Interface swaps in a minibinder against a bacterial DUF1579 domain-containing protein

Target sequence: MARAIASIAAALLLWAGPLWAQASPPEPAPEGVSQLRHVIGLWDVTTEFIGEDGSSRVLEGQYRFGWVVPDRVVSGMSTLPALNQASGILFFLRPASHEIEMVSVGADGHLWRMTGPDTGETRVTPDTPMADGSSLMLRFTRYDIGRDSFRSRMEISTDGGESWRIGNRQHFRRAEGG

Starting minibinder, 75 residues: DEELEEVVEWMVDSLSNYLRKHGKSRGYSDEEIDDLISKLRKLADDNVNDPDFVAQLFFILRYAHSELFSILSKL

A model of the two together, with the target as the first chain:
């Protein structure tokens, strides 16, 4: 029994070599690699939070990003000092599916996962059921992208992505240091 | 902290507007909606310096308005 299991495992390892070499991940889109390279560093961020009633409040924060695996995996953090909020971030390519993905989590342990094409600047969370039976989806779009600045908006859908409202707008400005 | 108190006041006002806008369709009378708003204000007044309260309020404001009715009704 144990000898036969070991022999099967060894045979699978021999076959796995050629199979995994033939199934090497595709090259990620240059746009996705560029997006990861662009975010590296420290950013001062002004965020306008917009309530459902259309009222808003502007708060200042920071984002910081650094390489974990060059051109593939970025780690980061964000802070919002006025509310004593912070989040950890991973931002990375998924070349096999042609996707770019960001995940973030703060002190409450709620994991946000936002995924989009590695050729674009828009990412969407999965549909998340809420207690009242409605759904929650978030959509993030970067725009007005310059070397040392960009804007982002977060949109909210509670009807499975059929309609969206603005939940926040952000202005990222590259900071010194870090 | 003056900025924290201002942000919490904004959150309470925005959520109060949500309660007014949607309370009738949820089966609440005008008096019941006013009572929910009063409960929300009292919670905020009592807890503005509790970081866990502020984080929860901010989560509700951003993402989870609909849960507010259930939370307040149980107080």
């Amino acid at each position: 029994m144990a000898r036969a299991i070991a022999s099967i495992a060894a045979a699978l390892l021999l076959w796995a070599g050629p199979l995994w070499a033939q199934a090497s991940p595709p090259e990620p889109a240059p746009e996705g690699v560029s997006q990861l390279r662009h975010v590296i560093g420290l950013w001062d961020v002004t965020t306008e939070f917009i309530g459902e009633d259309g009222s808003s409040r502007v708060l200042e924060g920071q984002y910081r990003f650094g390489w974990v695996v060059p051109d593939r995996v970025v780690s980061g953090m964000s802070t919002l000092p006025a509310l004593n909020q912070a989040s950890g971030i991973l931002f990375f390519l998924r070349p096999a599916s042609h996707e770019i993905e960001m995940v973030s989590v703060g002190a409450d342990g709620h994991l946000w996962r936002m995924t989009g094409p590695d050729t674009g600047e828009t990412r969407v969370t999965p549909d998340t059921p809420m207690a009242d039976g409605s759904s929650l989806m978030l959509r993030f779009t970067r725009y007005d992208i310059g070397r040392d600045s960009f804007r982002s908006r977060m949109e909210i859908s509670t009807d499975g992505g059929e309609s969206w409202r603005i939940g926040n707008r952000q202005h990222f400005r590259r900071a010194e240091g870090g | 902290d003056e900025e924290l108190e201002e942000v919490v006041e904004w959150m309470v006002d925005s959520l109060s507007n949500y309660l007014r806008k949607h309370g009738k369709s949820r089966g609440y009378s005008d008096e019941e909606i006013d009572d929910l708003i009063s409960k929300l204000r009292k919670l905020a007044d009592d807890n503005v310096n509790d970081p866990d309260f502020v984080a929860q309020l901010f989560f509700i404001l951003r993402y989870a308005h609909s849960e507010l009715f259930s939370i307040l009704s149980k107080l």

The site on the DUF1579 protein was formed by strands and their connecting loops. Binder helix 1 ran past target Leu83 and Arg57 toward an acidic loop bearing Glu52 and Asp53. Helix 3 covered hydrophobic target residues, including Phe49, Leu80, Trp112 and Leu138, while helix 4 reached target Glu52 and Asp132. All structures and binding changes described here were computed, and none was measured. Each mutant was compared with the parent sequence, meaning the best design up to that point.

1. Leu4Arg + Trp10Phe was predicted to impair binding severely. In the parent sequence, binder Leu4 grazed target Ala82 and Leu83, while binder Trp10 lay against target Phe49 and the Ser55–Arg57 strand, hydrogen bonding to Ser55. The mutant could not be placed reliably on the target, so its contacts offered no explanation.

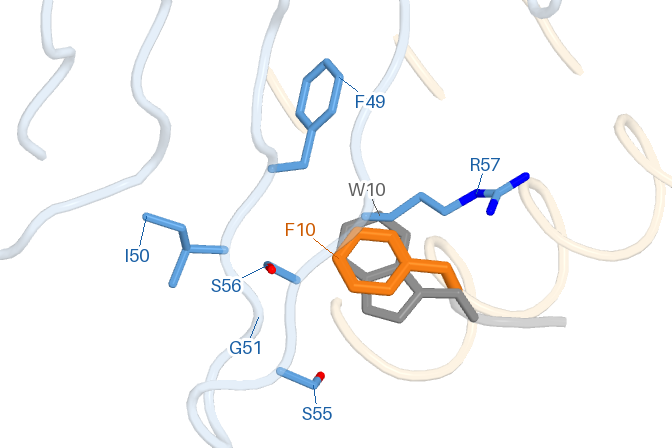
Binder Trp10Phe beside target Phe49, Ser55 and Arg57, with the old side chain in gray, the new one in orange and target residues in blue. In every panel, a dashed line is a polar contact in that particular model; the description keeps to bonds found in a majority of the models.

2. For Leu4Arg + Glu6Trp, predicted binding was much weaker. Binder Glu6, on helix 1, had formed a salt bridge with target Arg57, which a neutral tryptophan cannot reproduce. That loss may have mattered, but no dependable complex emerged, and the two swaps could not be judged separately.

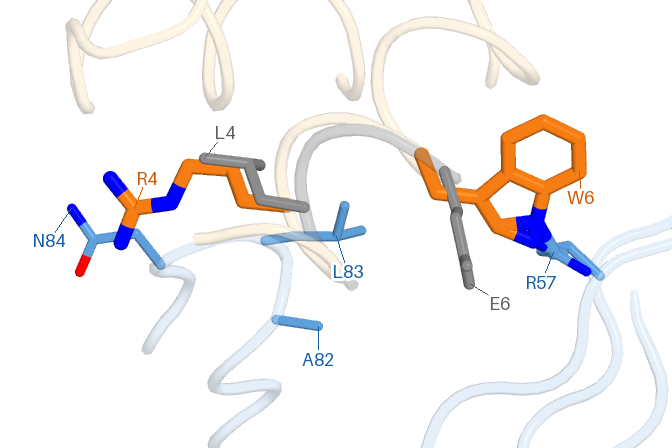
Binder Leu4Arg + Glu6Trp with target Arg57, Ala82 and Leu83.

3. Ser14Asn + His22Arg was expected to be a far weaker binder. On binder helix 1, Asn14 kept the hydrogen bond to target Asp53, added one to Ser55 and touched Gly51, whereas Arg22 lost the histidine's faint contact with target Glu52. Despite gains elsewhere, binder Trp10 and Asn17 no longer rested against target Ser55 and Asp53, respectively, suggesting that the helix fitted less well.

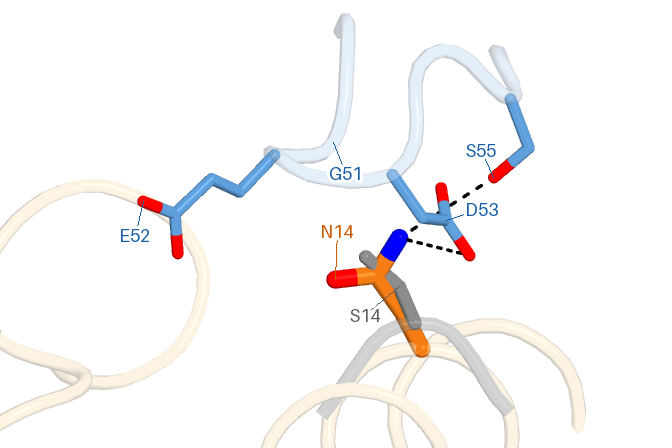
Binder Ser14Asn with target Gly51, Asp53 and Ser55.

4. Leu4Arg + Glu67Leu was predicted to improve binding. Binder Arg4 remained as peripheral as the leucine it replaced. On helix 4, Glu67 had only brushed target Met130 and Ala131, but Leu67 settled against target Ala131 and Asp132, and binder Phe59 gained contact with target His110 and Trp112. Replacing a carboxylate with a nonpolar group beside an aspartate plausibly eased repulsion and improved the fit, although neither swap was tested alone. Both entered the parent sequence.

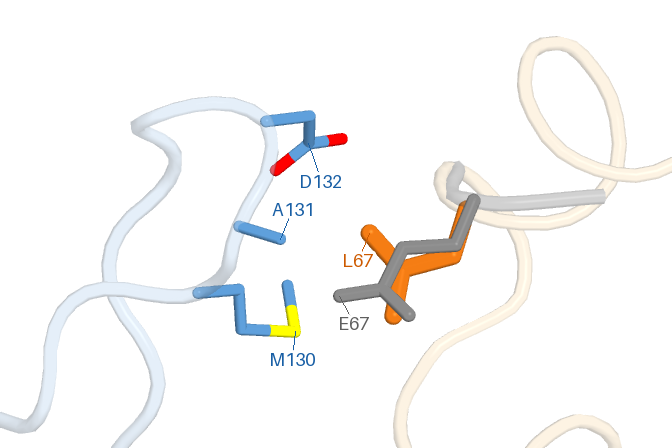
Binder Glu67Leu with target Met130, Ala131 and Asp132.

5. With Lys21Arg + Phe59Ile, predicted binding was weaker. Binder Arg21, on helix 1, preserved the lysine's salt bridge to target Glu52. On helix 3, Ile59 met target Asp108 instead of the His110 and Trp112 rings that phenylalanine had touched. The lost aromatic contact seemed the likelier cause.

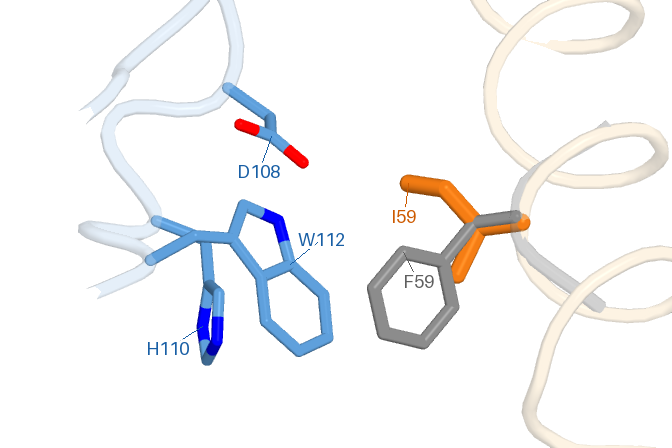
Binder Phe59Ile with target Asp108, His110 and Trp112.

6. Ala64Lys + His65Asp was predicted to diminish binding sharply. Ala64, in the binder loop before helix 4, had lightly touched target Met130, and binder His65 had leaned on target Glu52. No trustworthy arrangement was found for the mutant. A long charged chain near methionine and an acid facing another acid were both possible liabilities.

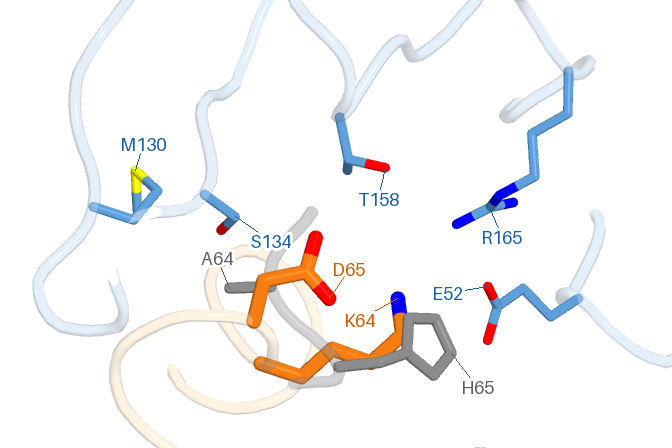
Binder Ala64Lys + His65Asp with target Glu52, Met130 and Arg165.

7. Trp10Phe + Leu61Phe was expected to be a stronger binder. Binder Phe10 stayed on the target's Ser55–Arg57 strand but gave up the Ser55 hydrogen bond and the Phe49 contact, and binder Val7 parted from target Arg57. On helix 3, where Leu61 had scarcely reached target Gly51, Phe61 spread across target Phe49, Ile50 and Gly51. The smaller ring at position 10 may have complemented the larger residue at 61, and both swaps were carried forward. Arg4 and Phe10 had fared badly together in mutant 1, so their effect appeared to depend on the surrounding sequence.

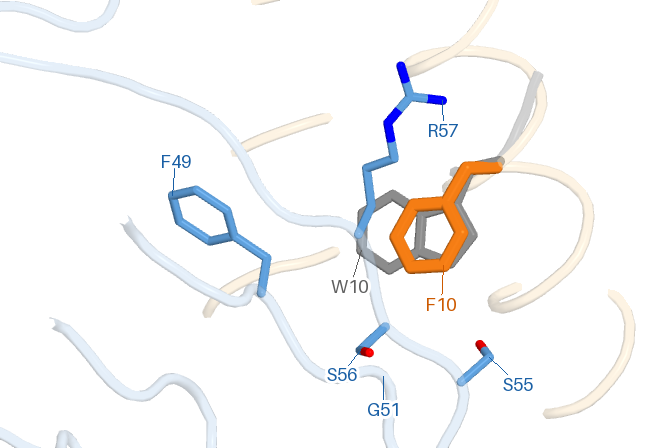
Binder Trp10Phe with target Phe49, Gly51, Ser55 and Arg57.

8. Glu3Asp + Asn17Ser gave much weaker predicted binding. Both swaps shortened side chains on binder helix 1. Asp3 nearly lost touch with target Ala82, and Ser17 remained against target Asp53 without the asparagine's hydrogen bond. Binder Lys21 and His22 also disengaged from target Glu52, pointing to a loosened hold on the acidic loop.

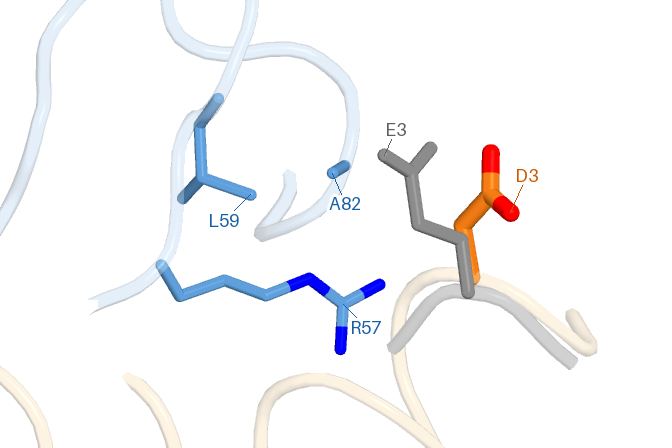
Binder Glu3Asp with target Arg57, Leu59 and Ala82.

9. Asn17Ala + Phe58Ile was predicted to impair binding greatly. Binder Ala17 touched target Glu52 instead of bonding to Asp53, and binder Ser14 and His22 lost their hydrogen bonds to that loop. On helix 3, Ile58 retained target Leu83 and Gln85 but no longer reached Phe49 or Leu80. Either the broken polar network or the poorer coverage of this hydrophobic patch could have been responsible.

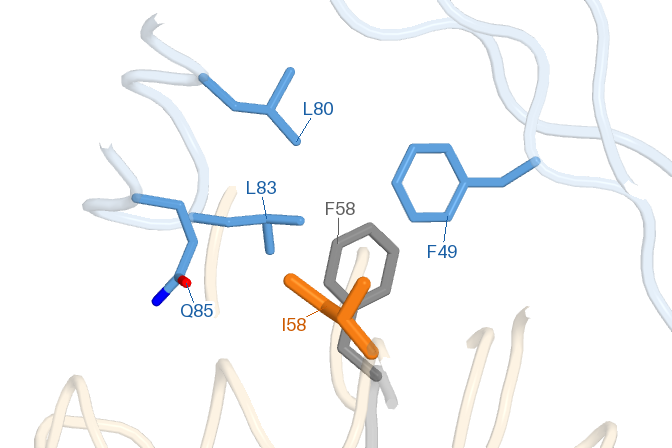
Binder Phe58Ile with target Phe49, Leu80, Leu83 and Gln85.

10. The Lys21Ile + His65Leu mutant was expected to be a much weaker binder. Binder Ile21 made no lasting contact where lysine had paired with target Glu52. Binder Leu65 still adjoined that glutamate but offered it no polar group, and binder Asn17 and His22 sat less closely against the same loop. The target's carboxylate was probably ill served by nonpolar neighbours.

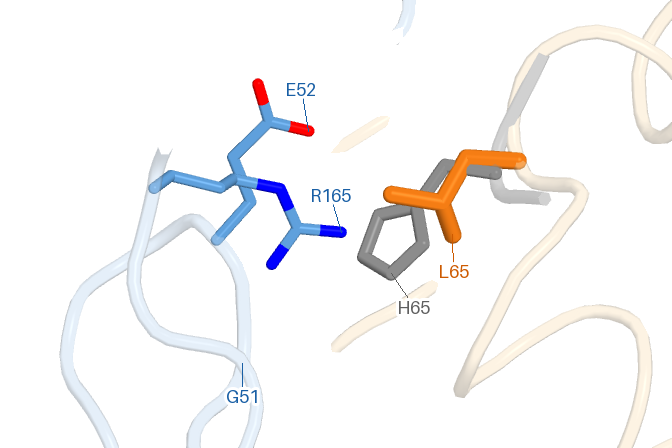
Binder His65Leu with target Gly51, Glu52 and Arg165.

11. After Asn17Tyr + Tyr63Trp, predicted binding was far weaker. On binder helix 3, Trp63 met target Trp112, Leu138 and Met154, just as tyrosine had. Binder Tyr17 lay over target Glu52 and Asp53 without the former hydrogen bond, and binder Ser14 switched from Asp53 to the Glu52 backbone. Binder Lys21 and His22 lost their bonds to that glutamate, suggesting a disruption that a new salt bridge from binder Arg26 to target Asp132 did not offset.

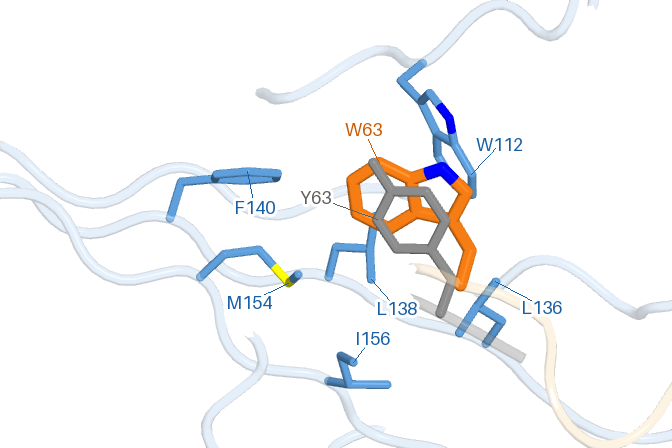
Binder Tyr63Trp with target Trp112, Leu138 and Met154.

12. Tyr63Phe + Ser66Tyr was predicted to diminish binding substantially. Binder Phe63 kept the tyrosine's hydrophobic partners and added target Leu136. On helix 4, Ser66 had hydrogen bonded to target Asp132 and Ser134, whereas Tyr66 merely rested on Asp132 and Thr158, and binder Leu67 left target Met130. The bulky ring probably held its hydroxyl too far out to replace that of serine.

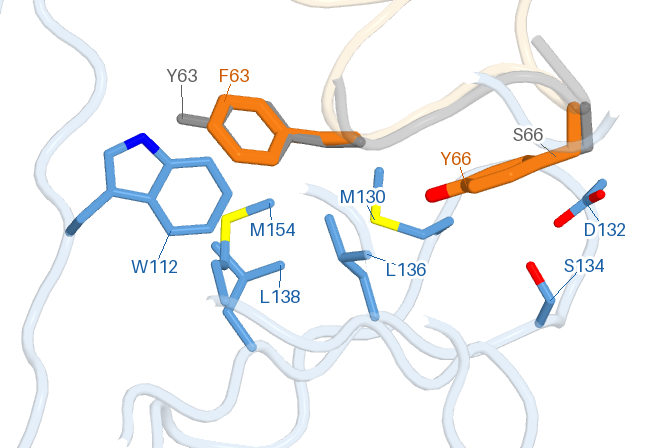
Binder Tyr63Phe + Ser66Tyr with target Trp112, Asp132, Ser134 and Leu138.

13. Arg4Met + Phe59Ser made predicted binding much weaker. Binder Met4 gained a firmer contact with target Leu83, while Ser59 exchanged the target's His110 and Trp112 rings for a hydrogen bond to Asp108. Binder Arg26 paired with target Asp132, but binder Lys21 and His22 released target Glu52. As with mutant 5, the result was consistent with a preference for an aromatic ring at binder position 59.

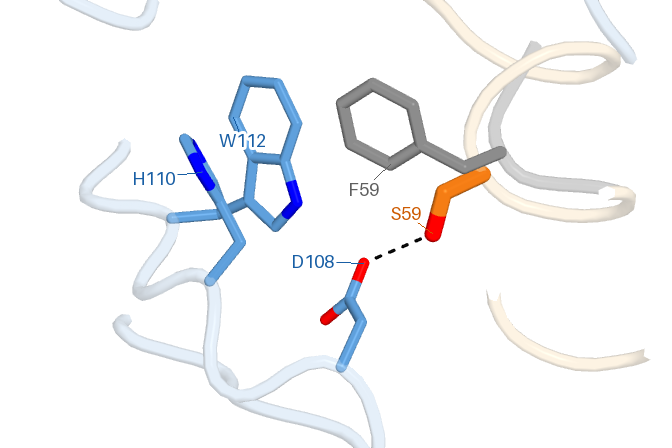
Binder Phe59Ser with target Asp108, His110 and Trp112.

14. Asn17Gln + Leu67Ile was expected to yield a far weaker binder. Binder Gln17 hydrogen bonded to both the side chain and backbone of target Asp53, yet binder Ser14 and His22 lost their bonds to the loop. Binder Ile67 kept target Met130 but lost Asp132. Even an extra methylene or a shifted branch may have been enough to disturb the fit.

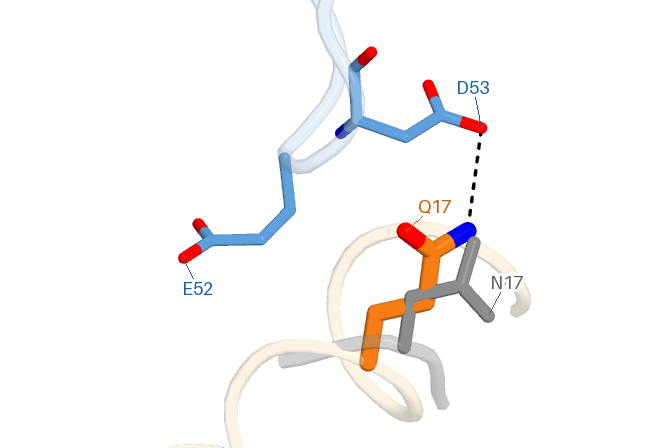
Binder Asn17Gln with target Glu52 and Asp53.

15. Phe10Ala + Ala64Val was predicted to impair binding heavily. Binder Ala10 lost target Ser55 and Ser56, retaining only Arg57, to which its backbone hydrogen bonded. Binder Val64 met target Leu136 instead of Met130. Although helix 3 gained contacts, binder Glu6 lost its salt bridge to target Arg57 and binder Asn17 left target Asp53. Removing the ring may have deprived helix 1 of a support.

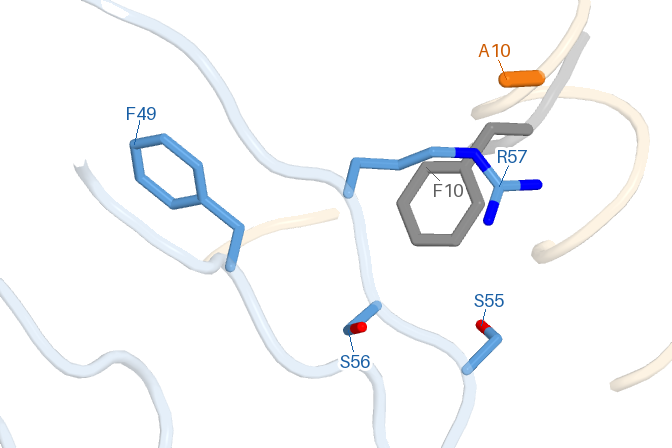
Binder Phe10Ala with target Ser55, Ser56 and Arg57.

The best design was mutant 7, which carried Leu4Arg + Trp10Phe + Leu61Phe + Glu67Leu. Its interface was modelled with confidence, and its predicted binding was stronger than that of the starting minibinder.

Final sequence: DEEREEVVEFMVDSLSNYLRKHGKSRGYSDEEIDDLISKLRKLADDNVNDPDFVAQLFFIFRYAHSLLFSILSKL

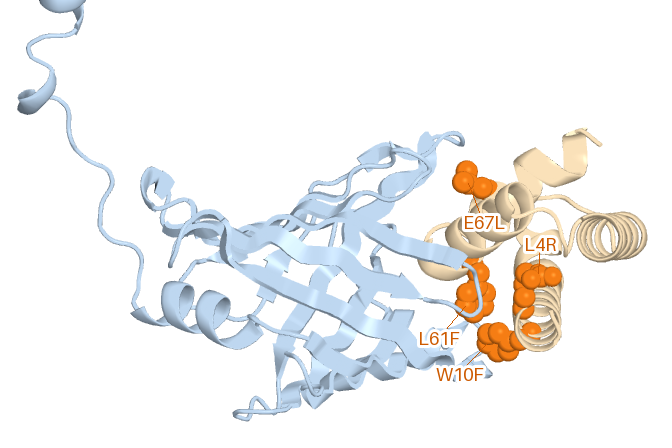
The whole final complex, with the target in pale blue, the binder in pale orange and side chains that differ from the start as orange spheres.

Because the swaps came in pairs, preferences at single positions remained inferences. The predictions favored an aromatic face on binder helix 3: Phe58 against target Phe49, Leu80 and Leu83; Phe59 against target His110 and Trp112; Phe61 across target Phe49–Gly51; and Tyr63 against target Trp112, Leu138 and Met154. On helix 1, they favored a ring at position 10, with phenylalanine doing well alongside Phe61, and retention of Glu6 opposite target Arg57. Binder Arg4 was carried along with little direct contact.

At the target's Glu52–Asp53 loop, the predictions favored closely fitted hydrogen-bond donors and a positive charge, supplied by binder Ser14, Asn17, Lys21 and His22, with His65 nearby. Around target Met130–Ser134, they favored small residues at binder positions 64 and 66, including the serine hydroxyl, and leucine rather than glutamate at 67. The changes to avoid, judging by weaker predicted binding, were removing the rings at binder positions 10, 58 or 59, resizing Asn17, enlarging Ala64 or Ser66, and presenting acidic or purely nonpolar side chains to target Glu52.